Researcher: The target is bacterial L-ectoine synthase: MIVRYAEQEVNGPNYSTFETGTSLRLLTRVDGVGFSFHDTHLLANSTLNLWYKNHIEANYIIEGEGELENLETGEVFPVRPGFMYTLDKNDRHQMRTTTAMRIICVFTPALVGSEKHDQDGSYPLL

The starting nanobody, numbered sequentially along its chain, is: QVQLVESGGGLVQAGGSLRLSCAASGSISSFKFLGWYRQAPGKQRELVAAIPSGLYPAYADSVKGRFTLSRDNAKNTVYLQMNSLKPEDTAVYYCNVSDRYNYWGQGTQVTVSS

Backbone model:
């Protein structure tokens, strides 16, 4: 059994910033459970272009509002608390935040914690 | 609508310290994101430090251990204590608070001489 309190992890290596927000990685590859688990916060009025070529990502919205667009189909979904979406086919997508947003994110295979998004918005396999 | 006024920028020698302040015209206690960004000439704006709602401050790797972000809700003020300053910290620093909208200050210049 693995247990963590977010406030105890924020001074470690698994709490990072990016242009549109922060990510706290509560589980990573070294934990050996096959997926990573992230608490992500985004600014209001942000646009993120993402394409996870090497991972499946599931996302659950805790707070905030916005829109999710599948860039391959043009389909647009309202984003609000209680909304879940999973990029199960390496779906190219755009997240547009209206308000500040908090998202629980799960990746498989697990992230090591040192990955950076490339130009396409993917994480490399490490 | 919230106005943000930054202060505390200036010229400092490498190894020195500055304290940036960001005074808000209204309550900041309900905002979901409070932070400091910086932009050097010819560079993209980067997030330096932030307090997301219900969490401790996060820092960019380049400033971790040297900068400390704090807030005073009673004074509606966000602070950035900058220690061990380096020439590469030279930039315009912007205060940001976010909830329904992004609110930005005017920016304050920080110049670190070698």
């Amino acid at each position: 059994m693995i247990v963590r309190y977010a406030e105890q992890e924020v001074n470690g290596p698994n709490y990072s910033t990016f242009e549109t927000g922060t990510s706290l990685r509560l589980l990573t590859r070294v934990d050996g459970v096959g997926f990573s688990f992230h608490d992500t916060h985004l600014l209001a009025n942000s646009t993120l272009n993402l394409w996870y070529k090497n991972h499946i990502e599931a996302n659950y919205i805790i707070e905030g509002e916005g829109e999710l667009e599948n860039l391959e189909t043009g389909e647009v979904f309202p984003v609000r608390p209680g909304f879940m979406y999973t990029l199960d086919k390496n779906d190219r997508h755009q997240m547009r935040t209206t308000t500040a947003m908090r998202i629980i994110c799960v990746f498989t295979p697990a992230l090591v914690g040192s990955e950076k998004h490339d130009q396409d918005g993917s994480y490399p396999l490490l | 609508q919230v106005q943000l006024v930054e202060s505390g920028g200036g010229l400092v020698q490498a190894g020195g310290s500055l304290r940036l302040s960001c005074a808000a015209s209204g309550s900041i206690s309900s905002f979901k994101f409070l932070g400091w960004y910086r932009q050097a000439p010819g560079k993209q704006r980067e997030l330096v430090a932030a307090i997301p709602s219900g969490l401790y401050p996060a820092y960019a790797d380049s400033v971790k251990g040297r900068f400390t972000l704090s807030r005073d809700n009673a004074k509606n003020t966000v602070y950035l204590q900058m220690n061990s300053l380096k020439p590469e910290d030279t930039a315009v620093y912007y205060c940001n608070v976010s909830d329904r909208y992004n609110y930005w200050g005017q920016g304050t210049q920080v110049t670190v001489s070698s």

Modeller: Every structure here comes from a model, and the effects on binding are predictions made by scoring those interfaces, not measurements.

Researcher: What happens with P52I in the binder's CDR2 together with S98G in CDR3?

Modeller: Predicted affinity decreases sharply. In the starting design, Pro52 rests against the target's Tyr15 and His41, and Ser98 hydrogen-bonds to the backbone of target Ala44. The mutant has no reliable placement on the target. Glycine lacks serine's hydroxyl and isoleucine may reshape the loop, but their effects can't be separated.

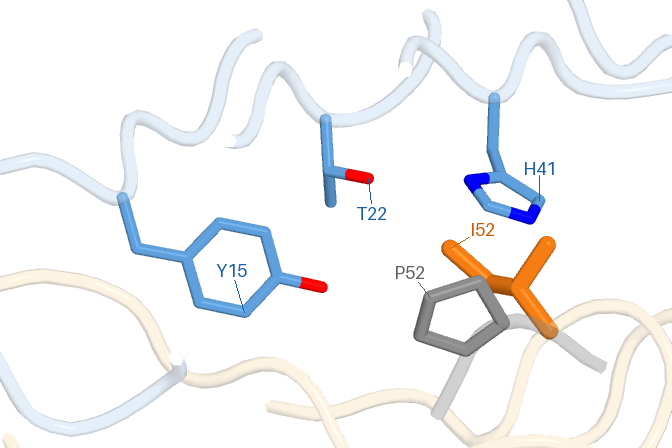
P52I beside target Tyr15, Thr22 and His41, with the old side chain gray, the new one orange and target residues blue. In every panel, a dashed line is a polar contact in that particular model; the discussion ignores those that don't recur across predictions.

Researcher: And the CDR3 pair D99S and R100E?

Modeller: This mutant scores above the starting design and becomes the current lead. Ser99 keeps the hydrogen bond to target Ala100, which joins two backbones and so can survive a side-chain swap. Binder Arg100 loses its salt bridge to target Glu65, and its replacement only grazes target Ala44, Thr98 and Thr99. Elsewhere, binder Pro52 gains contact with target Thr22, and binder Ser98 with target Leu43. The salt bridge seems dispensable, though neither edit can be credited alone.

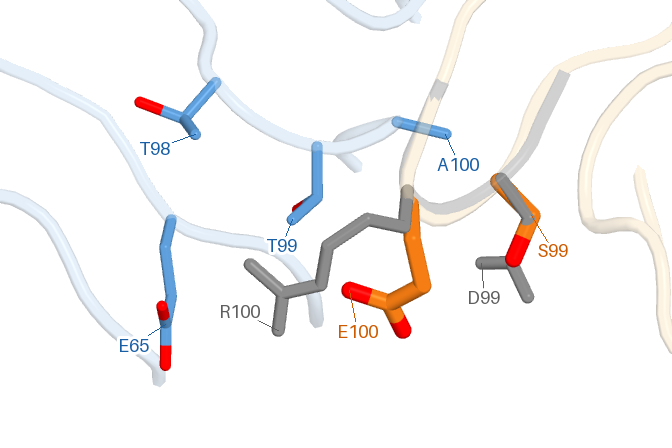
R100E and D99S with target Glu65, Thr98, Thr99 and Ala100.

Researcher: How does A58D in CDR2 compare with that lead?

Modeller: It is strongly disfavored by the calculation. Ala58 sits against the target's Tyr15 and Thr22, and with aspartate there the model finds no convincing complex. A carboxylate is costly to strip of water, and this patch probably offers little in return.

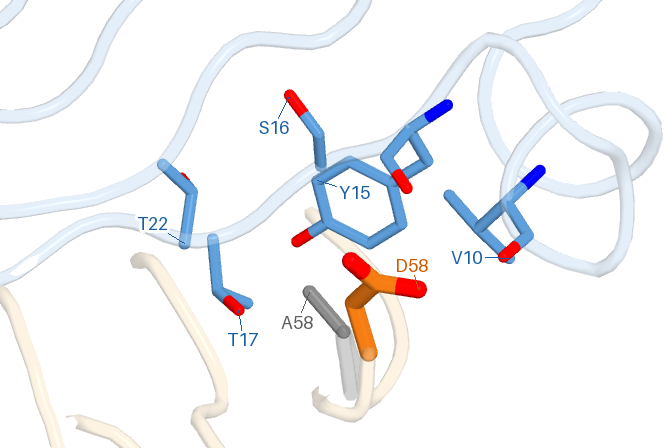
A58D with target Val10, Tyr15, Ser16, Thr17 and Thr22.

Researcher: What about P52L on its own?

Modeller: That is a large predicted loss. Leucine touches the same target residues as proline, Thr22 and His41, but its surroundings shift. Binder Ser53 gains a hydrogen bond to target Glu63, and binder Tyr56 reaches target Ala6 and Asp39. Meanwhile Phe33, in the binder's CDR1, comes away from target Gly21, Thr22 and His41. Proline's compact ring may be what lets Phe33 settle.

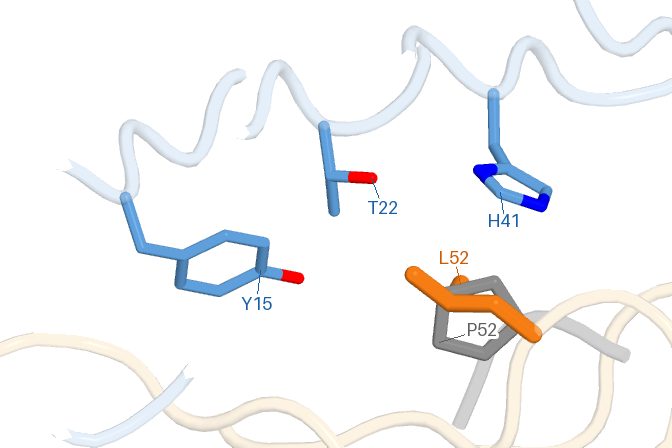
P52L with target Tyr15, Thr22 and His41.

Researcher: What does S98K do in CDR3?

Modeller: The mutant scores far below the current lead. Ser98 lies against target Leu43 while bonding to the Ala44 backbone, and the lysine version can't be positioned with confidence. Lysine can donate hydrogen bonds too, but from the end of a long, charged chain that probably overshoots so close a partner.

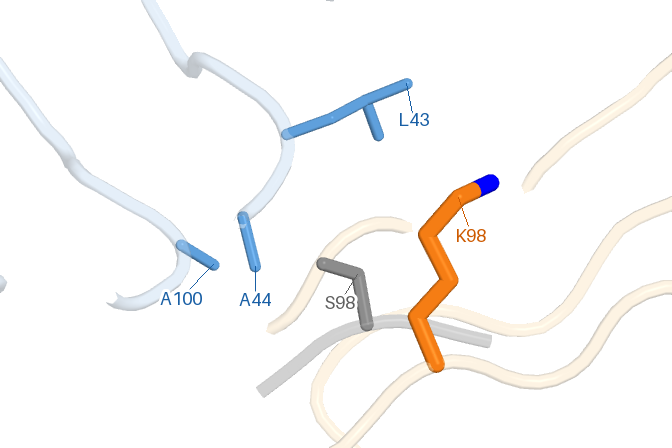
S98K with target Leu43, Ala44 and Ala100.

Researcher: And S98T at the same position?

Modeller: Predicted affinity decreases. Threonine touches target Ala44 but loses both the hydrogen bond and the contact with Leu43. New contacts from binder Leu47, Ala58 and Tyr59 to target Ser16 and Thr17 don't make up the difference. The extra methyl group may keep the hydroxyl from lining up as serine's does.

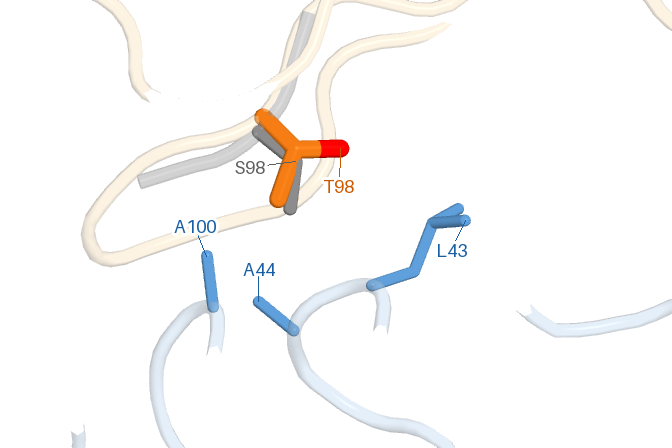
S98T with target Leu43, Ala44 and Ala100.

Researcher: Suppose F33N in CDR1 is combined with E100Y in CDR3.

Modeller: The pair is predicted to be very harmful. Phe33 spans the target's Gly21, Thr22, His41 and Leu43, whereas binder Glu100 makes only glancing contact. No dependable complex emerges for the mutant. Trading a broad aromatic ring for a small amide is the likelier cause, although the tyrosine could contribute.

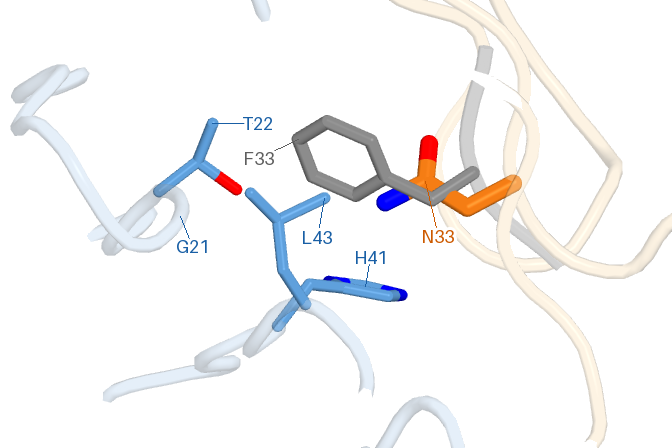
F33N with target Gly21, Thr22, His41 and Leu43.

Researcher: How does A58L fare in CDR2?

Modeller: Predicted affinity increases, and this is now the current lead. Leucine keeps alanine's contacts with target Tyr15 and Thr22 and extends to Val10, so it plausibly fills spare room on a nonpolar patch. Binder Ser53 now leans on target His41 and hydrogen-bonds to it, and the binder's Tyr59 backbone bonds to target Tyr15. The gain comes despite binder Tyr37, Leu47 and Pro52 losing contact with target Leu43, Gly21 and Thr22, respectively.

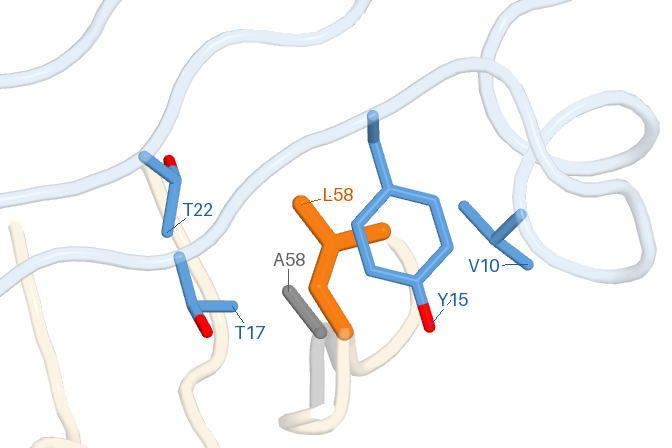
A58L with target Val10, Tyr15, Thr17 and Thr22.

Researcher: What is the prediction for S98I?

Modeller: A steep loss. Serine's contact with target Leu43 and bond to Ala44 give way to a complex the model can't settle on. Isoleucine might seem a natural partner for leucine, but it branches like threonine, takes more room and offers the target backbone no hydroxyl.

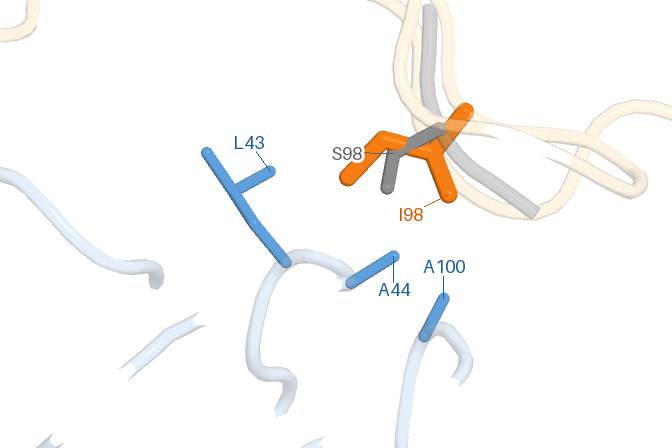
S98I laid onto the earlier design's pose, with target Leu43, Ala44 and Ala100.

Researcher: How about F33L alone?

Modeller: The calculation disfavors it heavily. Leucine holds on to target Leu43 but loses Gly21, Thr22 and His41. Binder Ser53 also stops resting on His41, although binder Leu47 regains Gly21. Being hydrophobic is apparently not enough here; the ring's flat, wide shape seems necessary to cover the patch.

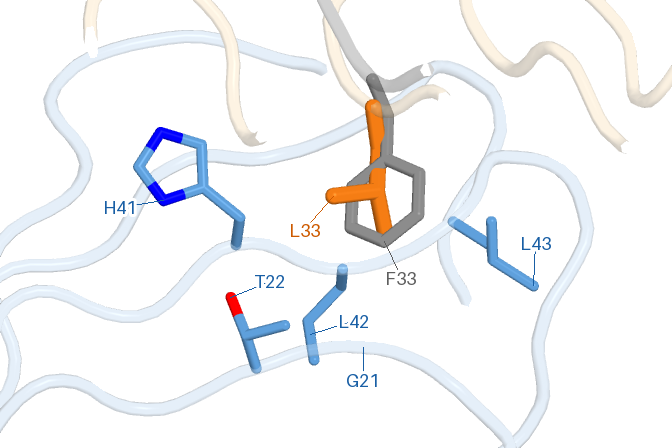
F33L with target Gly21, Thr22, His41, Leu42 and Leu43.

Researcher: What follows from L58W?

Modeller: Predicted affinity decreases greatly. Leu58 nestles among target Val10, Tyr15 and Thr22, while the tryptophan mutant has no trustworthy binding geometry. Taken with alanine and aspartate, this suggests a nonpolar site of limited size, with room for leucine but not for a rigid double ring.

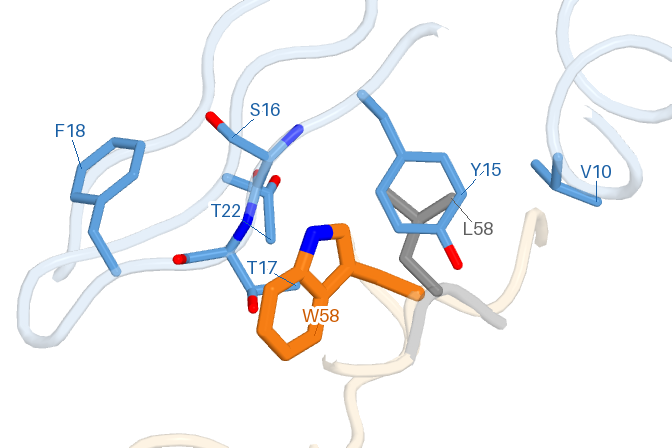
L58W laid onto the earlier design's pose, with target Val10, Tyr15, Ser16, Thr17, Phe18 and Thr22.

Researcher: And N102R in the binder's CDR3?

Modeller: It scores well below the current lead. Asn102 lies against target Leu43 and Ala44 and, like binder Ser98, hydrogen-bonds to the Ala44 backbone. With arginine, the binder's placement becomes uncertain. A short, neutral amide probably suits this target loop better than a long, charged side chain.

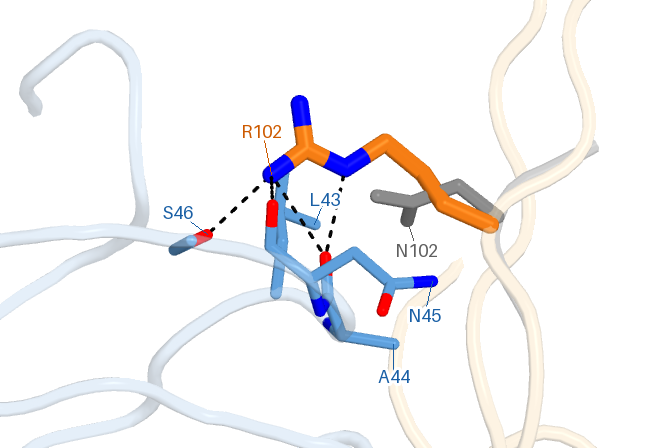
N102R with target Leu43, Ala44, Asn45 and Ser46.

Researcher: What if L55G in CDR2 is paired with S98L in CDR3?

Modeller: Together they bring a large predicted loss, and no credible complex is modelled. Binder Leu55 only brushes target Arg102, while Ser98 supplies its Leu43 contact and Ala44 hydrogen bond. Removing that serine fits the earlier losses, but glycine could also loosen CDR2, so the cause stays open.

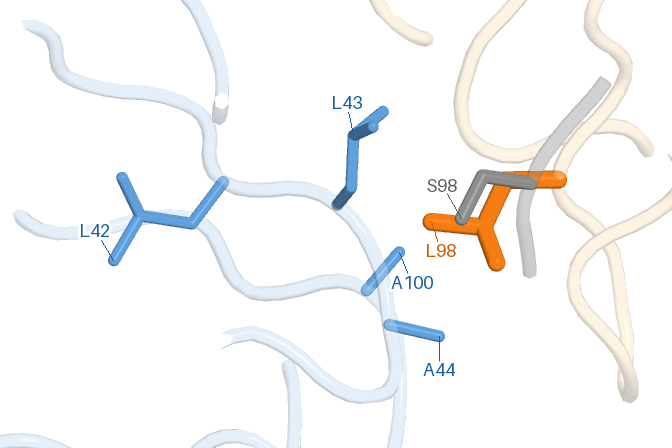
S98L laid onto the earlier design's pose, with target Leu42, Leu43, Ala44 and Ala100.

Researcher: Where does P57Y in CDR2 land?

Modeller: It is favored by the calculation and takes over as the current lead. Proline and tyrosine both make only faint contact with target Val10, and the one gain is that binder Pro52 meets target Thr22 again. The contacts don't really explain the result. Releasing proline's backbone constraint might let CDR2 adjust, but that is conjecture.

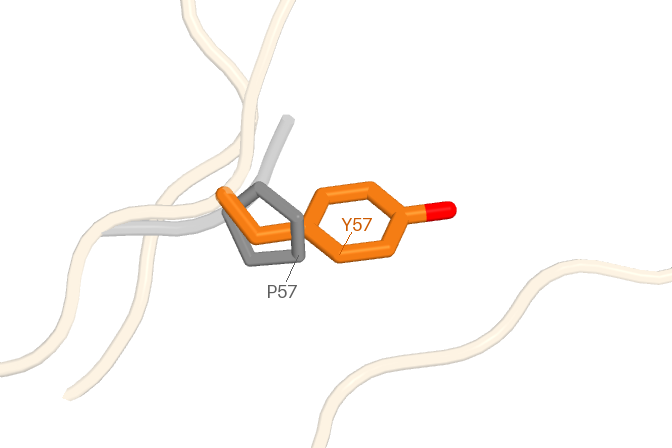
P57Y, with no target residue close enough to be drawn.

Researcher: What about its neighbor, with Y56F?

Modeller: That edit is predicted to be very harmful. Tyr56 lies against target Ala6, Glu7, Val10 and Leu24 and hydrogen-bonds to Asp39. Phenylalanine keeps the first three contacts but loses Leu24 and the hydrogen bond. The two side chains differ only by a hydroxyl, which suggests that this group anchors the ring to the target's carboxylate.

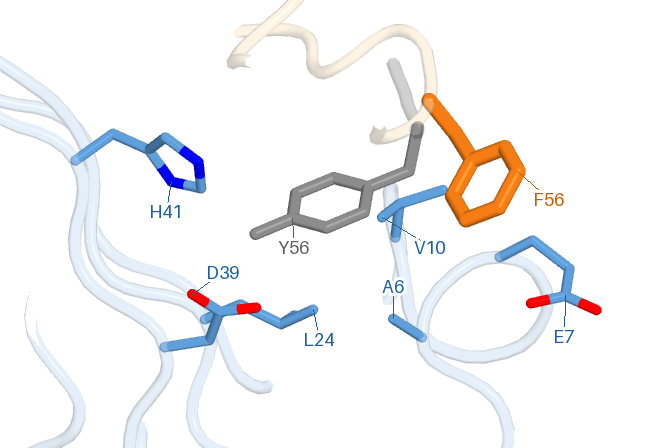
Y56F with target Ala6, Glu7, Val10, Leu24, Asp39 and His41.

Researcher: And S98W in CDR3?

Modeller: The mutant scores far below the current lead. Serine's fit against target Leu43 and Ala44 is replaced by a complex too uncertain to interpret. Tryptophan is probably much too bulky for a spot where even threonine is disfavored.

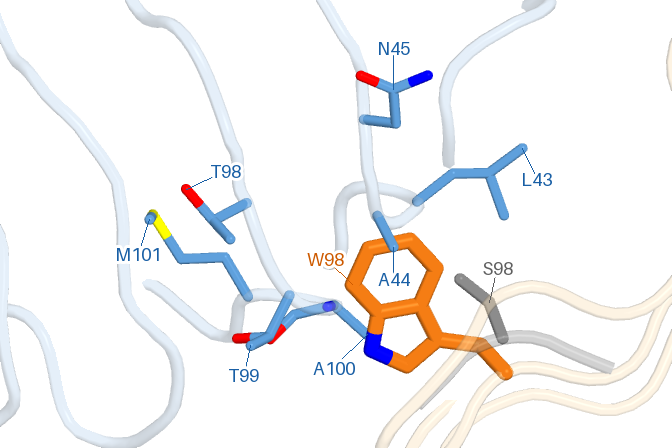
S98W laid onto the earlier design's pose, with target Leu43, Ala44, Asn45, Thr98, Thr99, Ala100 and Met101.

Researcher: Which design comes out best overall?

Modeller: The one carrying P57Y, A58L, D99S and R100E. It has a confidently modelled interface and a predicted affinity far above the start's. Its sequence is: QVQLVESGGGLVQAGGSLRLSCAASGSISSFKFLGWYRQAPGKQRELVAAIPSGLYYLYADSVKGRFTLSRDNAKNTVYLQMNSLKPEDTAVYYCNVSSEYNYWGQGTQVTVSS

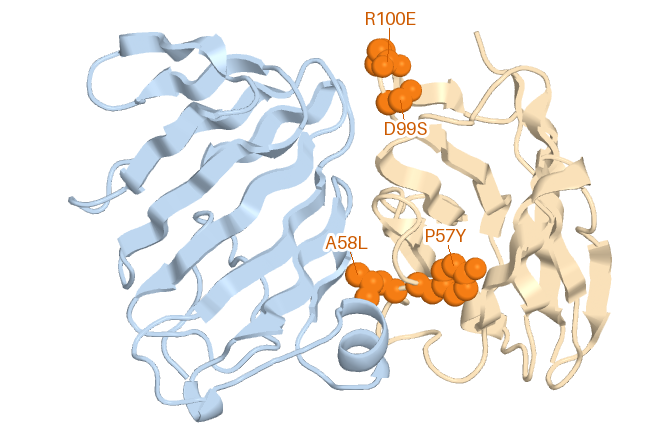
The whole final complex, with the target pale blue, the binder pale orange and side chains that differ from the start as orange spheres.

Researcher: So what does this target want from a binder?

Modeller: The predictions favor a close fit in three areas. Over the target's Gly21, Thr22, His41 and Leu43, they favor the broad ring of binder Phe33, with compact Pro52 nearby. Around target Val10 and Tyr15, they favor a medium-sized nonpolar side chain, Leu58, along with Tyr56, whose hydroxyl reaches target Asp39. At the target's Ala44 backbone, they favor short, neutral hydrogen-bond donors, binder Ser98 and Asn102.

Binder position 99 holds target Ala100 through its backbone, and the salt bridge from binder position 100 appears unnecessary. Tyrosine is preferred to proline at binder position 57, for unclear reasons.

In the binder, the calculations argue against losing the ring at 33 or the hydroxyl at 56, leucine at 52, a negative charge or very large ring at 58, anything bigger than serine at 98, and arginine at 102.